Biochemist: A tyrosine sits on the last strand of our target, an ABM domain-containing protein from Actinomycetota, where a minibinder lies against the sheet.

The target is: MFARVSTFQGPPDQTAEGIRVAREQILPAAKLMDGFKGIYLLYDRESGKSLSVTLWETEADMRASEEAANRVRAQSAEASGEKVVNVERYEVALQTLVD

The starting binder, our first reference, is: MKKLKGKKSGYIVAIRNLEKDKKNKYKLIIFEESKGKLTLYPEKEIEGATVEEVLEKALEIIKKR

In silico complex, binder last:
């Protein structure tokens, strides 16, 4: 499993709005792409930092989505008043939710 | 790590930064879920010779939160 991790920075009091915009713009676009496995939209209220983590079945699927993801990411950042700080790509070893 | 009522903890262990050569740079992303909202904890970068070593370190960090 592979992840594209996009880091956003905005005003700390606006990160919840940024997540809402990302959920409305990034998720629908990603769901149409082959190999899409899921998304995590994470935010830190104190710093104004947030992450969009999109998950892909294969590295090829992740890279094939790159151009469309770049456009949607820029659109989401502009709509939310956030700045894209970094975009990184990883192989995922483990993801879990612990009760 | 103990679950608080109405909360879940989660983590993502990313094991290879594909953009910066194939160095053993692992990213631990820790978050908490409550009522459908995911709150990011400070990111940690964990280095190790093997995935198993990094996962062991990650689980220790999570247990001590």
């Amino acid at each position: 499993m592979f992840a594209r991790v996009s880091t956003f920075q905005g005003p700390p009091d606006q990160t919840a709005e940024g997540i809402r915009v990302a959920r409305e713009q990034i998720l629908p676009a990603a769901k149409l792409m082959d190999g899409f496995k899921g998304i995590y939209l994470l935010y830190d209220r104190e710093s104004g930092k947030s992450l969009s983590v999109t998950l892909w079945e294969t590295e090829a699927d992740m890279r094939a989505s790159e151009e469309a993801a770049n456009r949607v990411r820029a659109q989401s950042a502009e709509a939310s008043g956030e700045k894209v700080v970094n975009v990184e790509r990883y192989e995922v070893a483990l993801q879990t939710l612990v009760d | 790590m103990k679950k608080l009522k109405g909360k879940k903890s989660g983590y993502i262990v990313a094991i290879r930064n594909l953009e910066k050569d194939k160095k053993n740079k692992y990213k631990l992303i820790i978050f908490e879920e409550s009522k459908g909202k995911l709150t990011l904890y400070p990111e940690k970068e964990i280095e190790g010779a093997t995935v198993e070593e990094v996962l062991e370190k990650a689980l220790e960090i999570i247990k001590k939160r």

Structural biologist: That is the target's Tyr90. The binder's first strand pairs with the backbone just beyond it, from Glu91 toward the tail. Every structure and outcome here is computed rather than measured.

Biochemist: What happens with K3Y and R16D? The binder's Lys3 touches target Asp99, while Arg16 makes a backbone hydrogen bond and a salt bridge to target Glu91.

Structural biologist: Predicted binding is weaker, so the reference stays. No reliable pose emerges. Aspartate could repel Glu91, though both mutations remove a positive charge beside an acid.

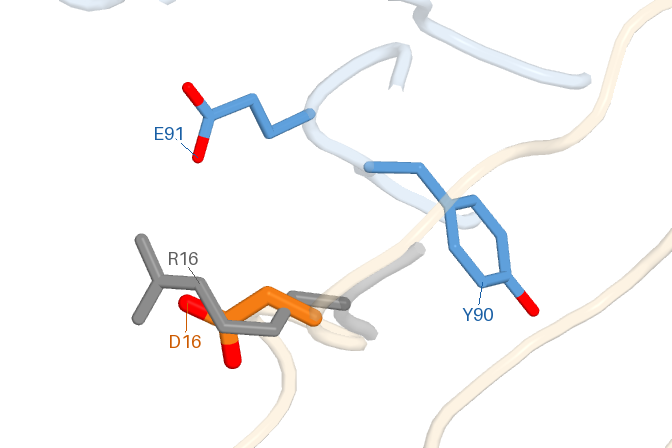
R16D near target Tyr90 and Glu91, with the old side chain gray, the new one orange and target residues blue. The close-ups each come from a single predicted structure, whose polar contacts are dashed; the description keeps to bonds found in a majority of the models.

Biochemist: And K8H, E43D and L55M? Lys8 grazes the target's tail, Glu43 pairs with its Lys49, and Leu55 rests on its Leu94.

Structural biologist: We keep the reference, as predicted binding is weaker. The binder's placement is uncertain. A shorter acid might miss Lys49, but no mutation is isolated.

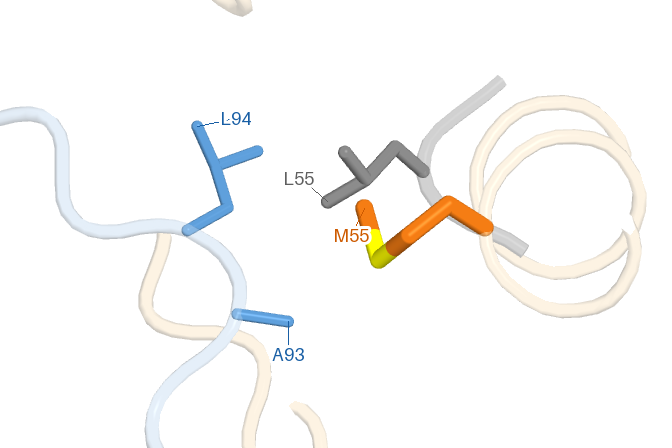
L55M beside target Ala93 and Leu94.

Biochemist: Take V13I, K23P and T39S. Val13 hydrogen-bonds through its backbone to target Ala93 and Leu94 and touches the latter's side chain. Lys23 has no lasting contact, and Thr39 skims target Tyr43.

Structural biologist: Predicted binding is stronger, making this the reference. Ile13 keeps valine's partners and the other contacts are unchanged, leaving the gain unexplained.

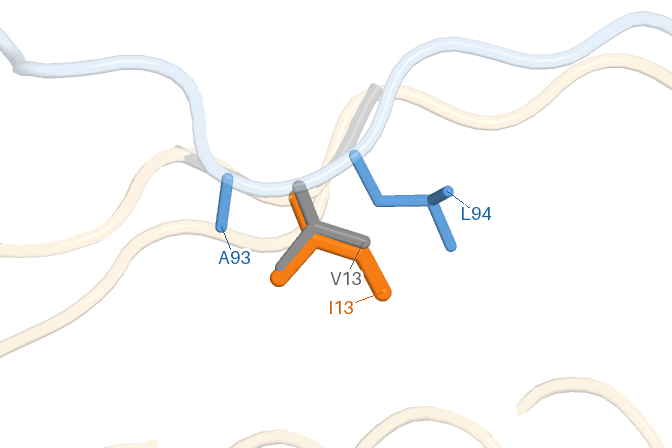
V13I beside target Ala93 and Leu94.

Biochemist: What about A14L, E33Q and V51K? Ala14 meets target Tyr90, Glu33 brushes target Leu97, and Val51 has no regular partner.

Structural biologist: All three carry forward, with stronger predicted binding. The pose shifts: Leu14 spans the target's Ala3, Tyr90 and Val92, Lys51 forms a salt bridge with its Glu91, and Gln33 grazes its Val98. Arg16 gains a bridge to target Glu88, while Ser9 loses its backbone bond to Val98. Fuller hydrophobic packing and better charge pairing may both contribute.

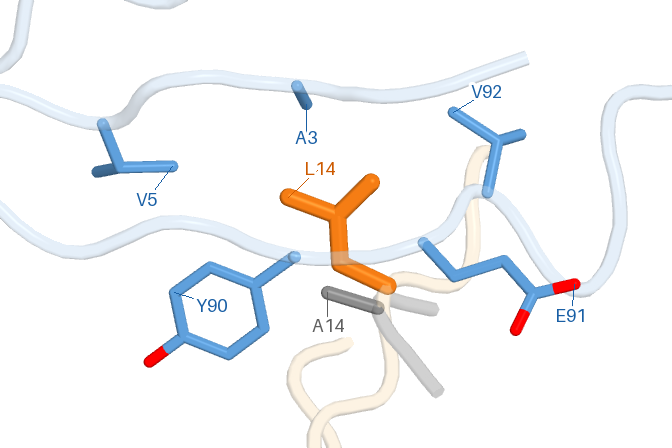
A14L among target Ala3, Val5, Tyr90, Glu91 and Val92.

Biochemist: How do L4F and S9A fare? Leu4 only skims target Leu94 and Thr96, and Ser9 skims target Val98.

Structural biologist: Predicted binding is about the same, and the reference stands. Phe4 finds no stable partner and Ala9 still grazes Val98, so little seems at stake in this pose.

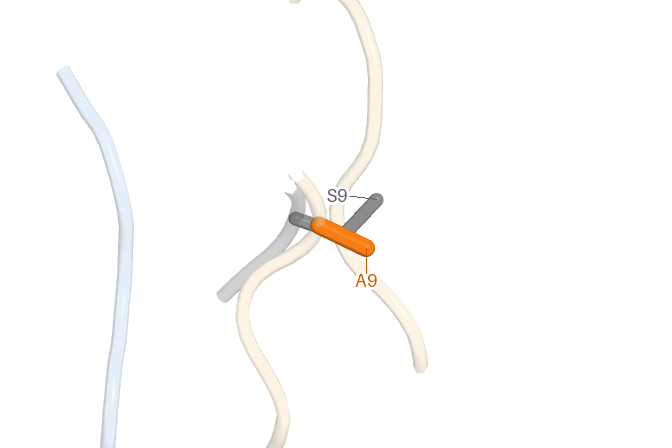
S9A, with no target residue close enough to draw.

Biochemist: Consider S9P, L14R and I29R. Ser9 brushes the target's tail, Leu14 covers its Ala3, Tyr90 and Val92, and Ile29 leans on Tyr90.

Structural biologist: Predicted binding is far weaker, and the mutant is dropped. It has no trustworthy pose. Burying arginines against a hydrophobic face is probably costly, and proline may also constrain the loop.

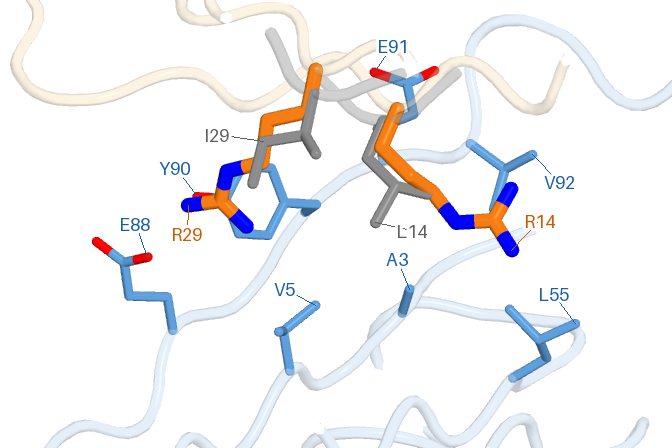
L14R and I29R laid onto the earlier pose, near target Ala3, Val5, Leu55, Glu88, Tyr90, Glu91 and Val92.

Biochemist: And I29L with L55F? Ile29 touches target Tyr90, while the binder's Leu55 currently has no steady partner.

Structural biologist: This pair gives stronger predicted binding and becomes the reference. Leu29 reaches target Val5 as well as Tyr90, and Phe55 extends from the helix onto target Ala93 and Leu94. Both plausibly bury more nonpolar surface.

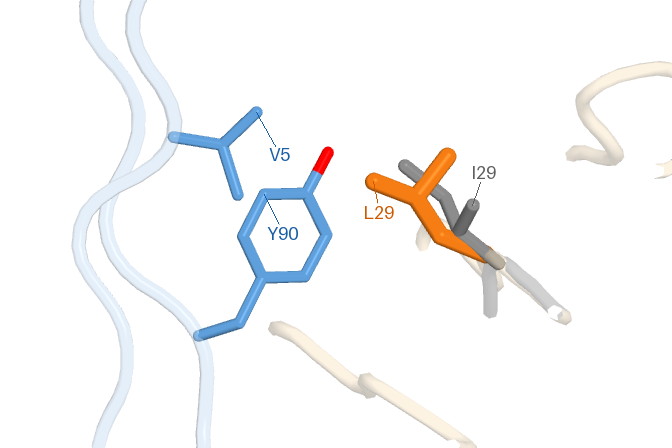
I29L beside target Val5 and Tyr90.

Biochemist: What of I12M, L29N and F31D? Ile12 contacts the target's Tyr40 and Leu97, Leu29 its Val5 and Tyr90, and Phe31 its Leu42, Leu51 and Val53.

Structural biologist: The reference holds, because predicted binding is far weaker. The binder cannot be placed with confidence. Asparagine and aspartate would probably shed water without finding polar partners on this greasy sheet, though methionine may share the blame.

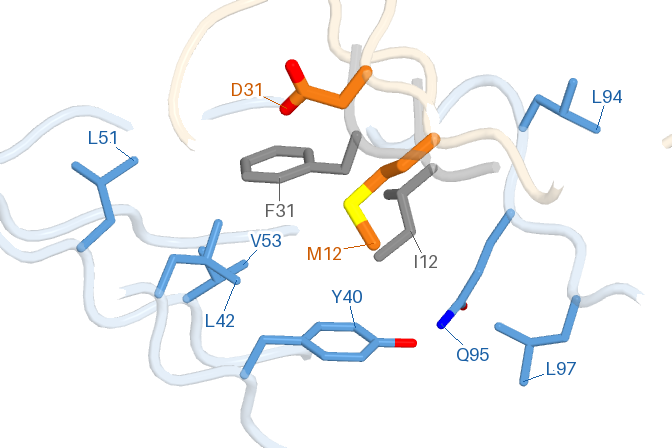
I12M and F31D near target Tyr40, Leu42, Leu51, Val53, Leu94, Gln95 and Leu97.

Biochemist: Now I13V and L40I. Ile13 bonds to and nestles against target Ala93 and Leu94, and Leu40 lightly touches target Leu42 and Leu51.

Structural biologist: Predicted binding hardly changes, and neither mutation is kept. Val13 preserves the contacts, and Ile40 settles against Leu42. Position 13 appears to accept either beta-branched residue, as suits a strand.

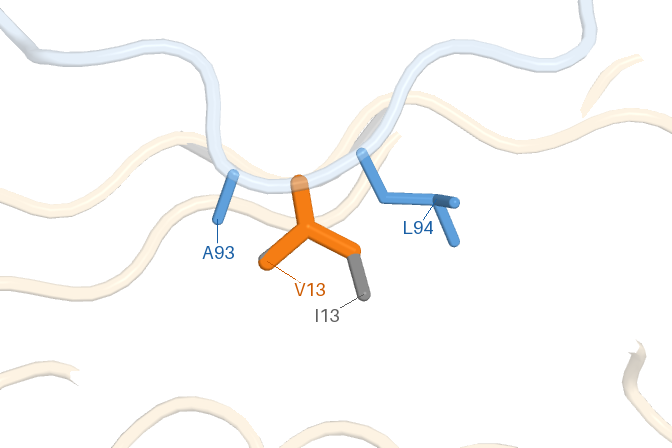
I13V beside target Ala93 and Leu94.

Biochemist: What about N24D and L29I? Asn24 makes no lasting contact, and Leu29 meets target Val5 and Tyr90.

Structural biologist: Here predicted binding is weaker, so we retain the reference. Ile29 touches only Tyr90, and Phe31 loses target Val53. Leucine's shape may fit better, although Asp24 adds a charge whose effect is not separated.

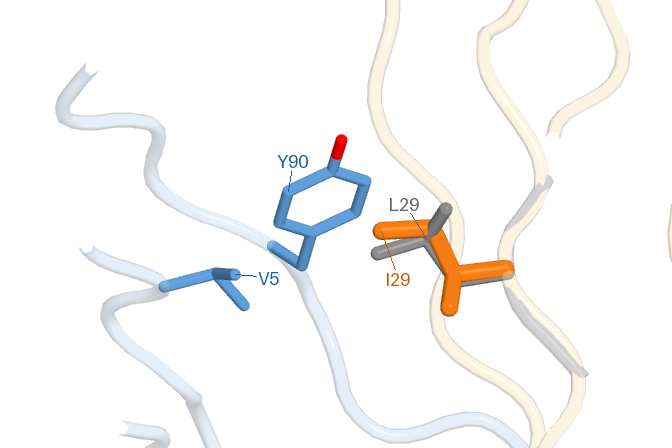
L29I beside target Val5 and Tyr90.

Biochemist: Take K5L, K25A and E52D. None of these binder positions consistently touches the target.

Structural biologist: Stronger predicted binding makes this the reference. The new residues stay out of contact, while Leu4 gains target Leu94 and Leu29 loses target Val5. Any benefit seems indirect, and the Val5 contact looks dispensable.

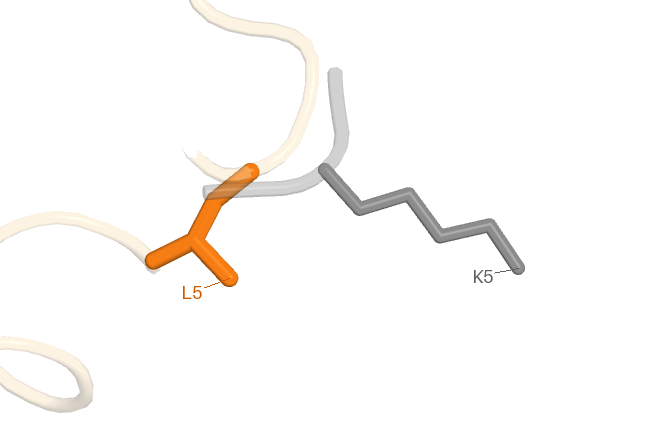
K5L, with no target residue close enough to draw.

Biochemist: And K2A, S9G and A49L? Lys2 and Ser9 graze target Thr96, and Ala49 has no regular contact.

Structural biologist: Predicted binding is far weaker, so none is adopted. The pose shifts. Gly9 bonds to the backbone of target Val98 and Arg16 bridges to target Glu91, but Leu4 leaves target Leu94 and Tyr11 loses a hydrogen bond to Thr96. Ala2 and Leu49 lack partners. The new bonds apparently fail to compensate for the rearrangement.

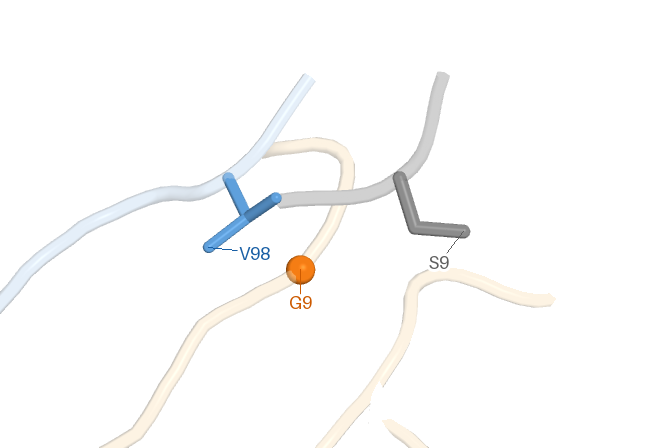
S9G near target Val98, with the old binder laid onto the new pose.

Biochemist: What happens with M1S, K2A and K64N? Met1 brushes target Leu97 and Val98, Lys2 brushes target Thr96, and Lys64 has no steady partner.

Structural biologist: This mutant becomes the reference, its predicted binding being stronger. Ser1 skims Thr96 and Val98, and the other two make no lasting contact, which does not explain the gain. It does suggest that K2A alone did not cause the previous loss.

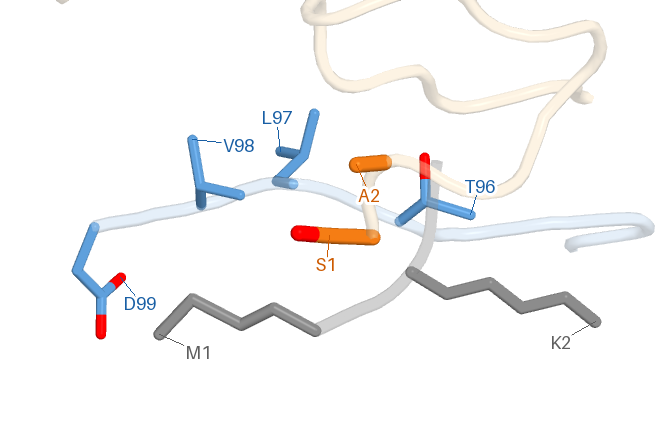
M1S and K2A near target Thr96, Leu97, Val98 and Asp99.

Biochemist: Consider L4V, G10S and Q33L. Leu4 rests on target Leu94, and Gly10 grazes target Thr96 and Leu97. Gln33 now lies against Leu97 and hydrogen-bonds to the backbone of target Val98.

Structural biologist: Predicted binding is far weaker, leaving the reference in place. Ser10 still grazes the tail, but Val4 and Leu33 disengage, and both Ile12 and Leu38 lose Leu97. Leucine cannot make glutamine's side-chain hydrogen bond, which may help hold the tail in position.

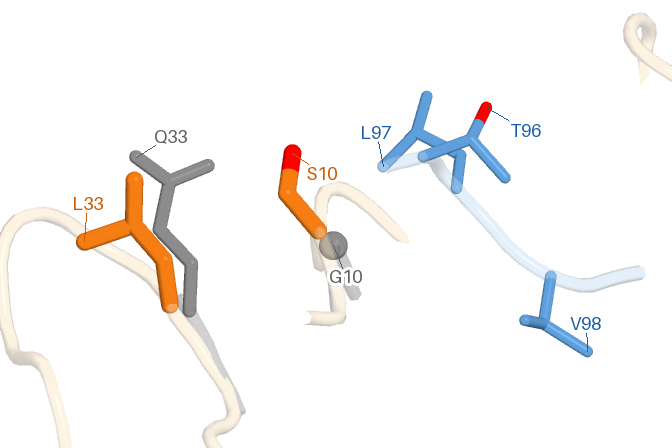
G10S and Q33L near target Thr96, Leu97 and Val98.

Biochemist: How about L29Y, Q33E and S39H? Leu29 touches target Tyr90, Gln33 holds the target's tail, and Ser39 skims its Leu42.

Structural biologist: We pass over this one, as predicted binding is far weaker. The pose moves. Tyr29 keeps Tyr90, but Glu33 and His39 have no stable partners, and the binder loses its packing against target Leu51 and Leu97, along with Leu4's contact. Glutamate lacks glutamine's amide donor, and tyrosine's bulk may displace the sheet.

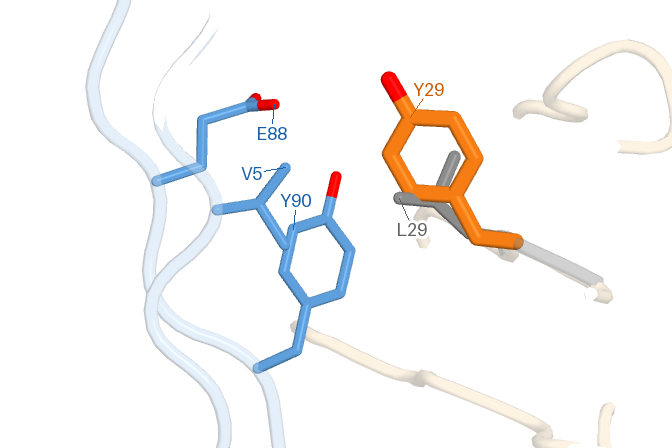
L29Y near target Val5, Glu88 and Tyr90.

Biochemist: And I13V, N17P and P42D? Ile13 pairs with target Ala93 and Leu94, while Asn17 and Pro42 have no lasting contacts.

Structural biologist: Predicted binding is essentially unchanged, so the reference remains. Val13 again keeps its partners, and Pro17 and Asp42 find none. Leu38 loses target Leu97 and Phe55 loses target Leu94, apparently at little net cost.

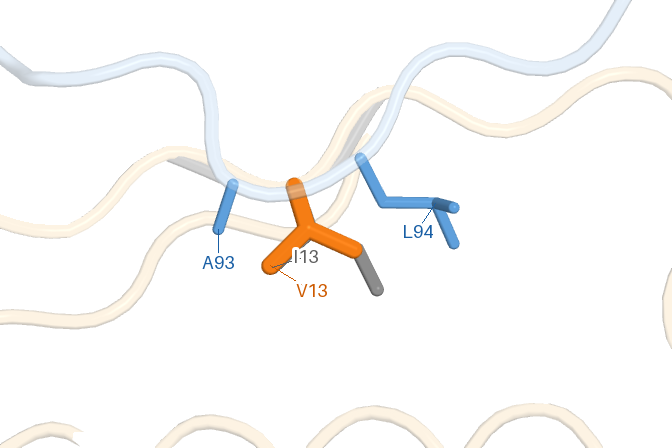
I13V beside target Ala93 and Leu94.

Biochemist: Which design comes out best overall?

Structural biologist: The reference established by M1S, K2A and K64N, which carries all the earlier accepted mutations. Its modelled interface is confident, and its predicted binding is far stronger than the starting binder's.

Its sequence is: SAKLLGKKSGYIILIRNLEKDKPNAYKLLIFEQSKGKLSLYPEKEIEGATKDEVFEKALEIIKNR

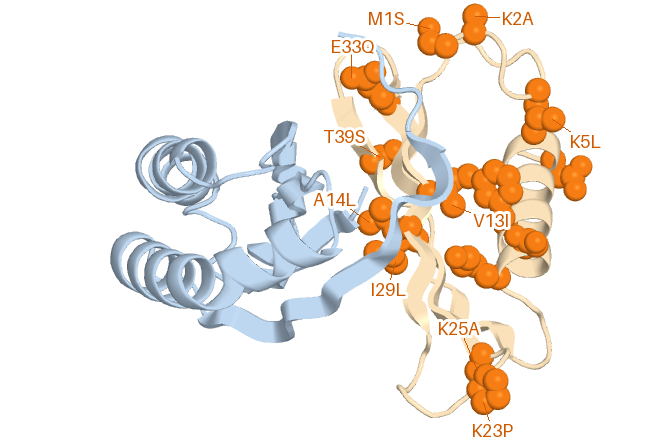
The final complex, with the target pale blue, the binder pale orange and side chains that differ from the start as orange spheres.

Biochemist: What does this target want from a binder?

Structural biologist: The predictions favor a strand whose positions 11, 13 and 15 bond to the backbone of target Thr96, Leu94, Ala93 and Glu91, with isoleucine or valine at 13. Beside it they favor a hydrophobic face: binder Leu14 and Leu29 against target Tyr90, Phe31 over target Leu42, Leu51 and Val53, and Ile12 and Leu38 against target Tyr40 and Leu97. Binder Phe55 and Leu4 cover target Leu94.

At the rim, they favor positive side chains, with binder Arg16 and Lys27 at target Glu88 and Lys51 at target Glu91, plus a hydrogen-bond donor such as Gln33 for the tail's backbone. Though the evidence comes from combined mutations, they argue against charged or polar residues at binder positions 14, 29 and 31, an acid at 16, and leucine or glutamate at 33.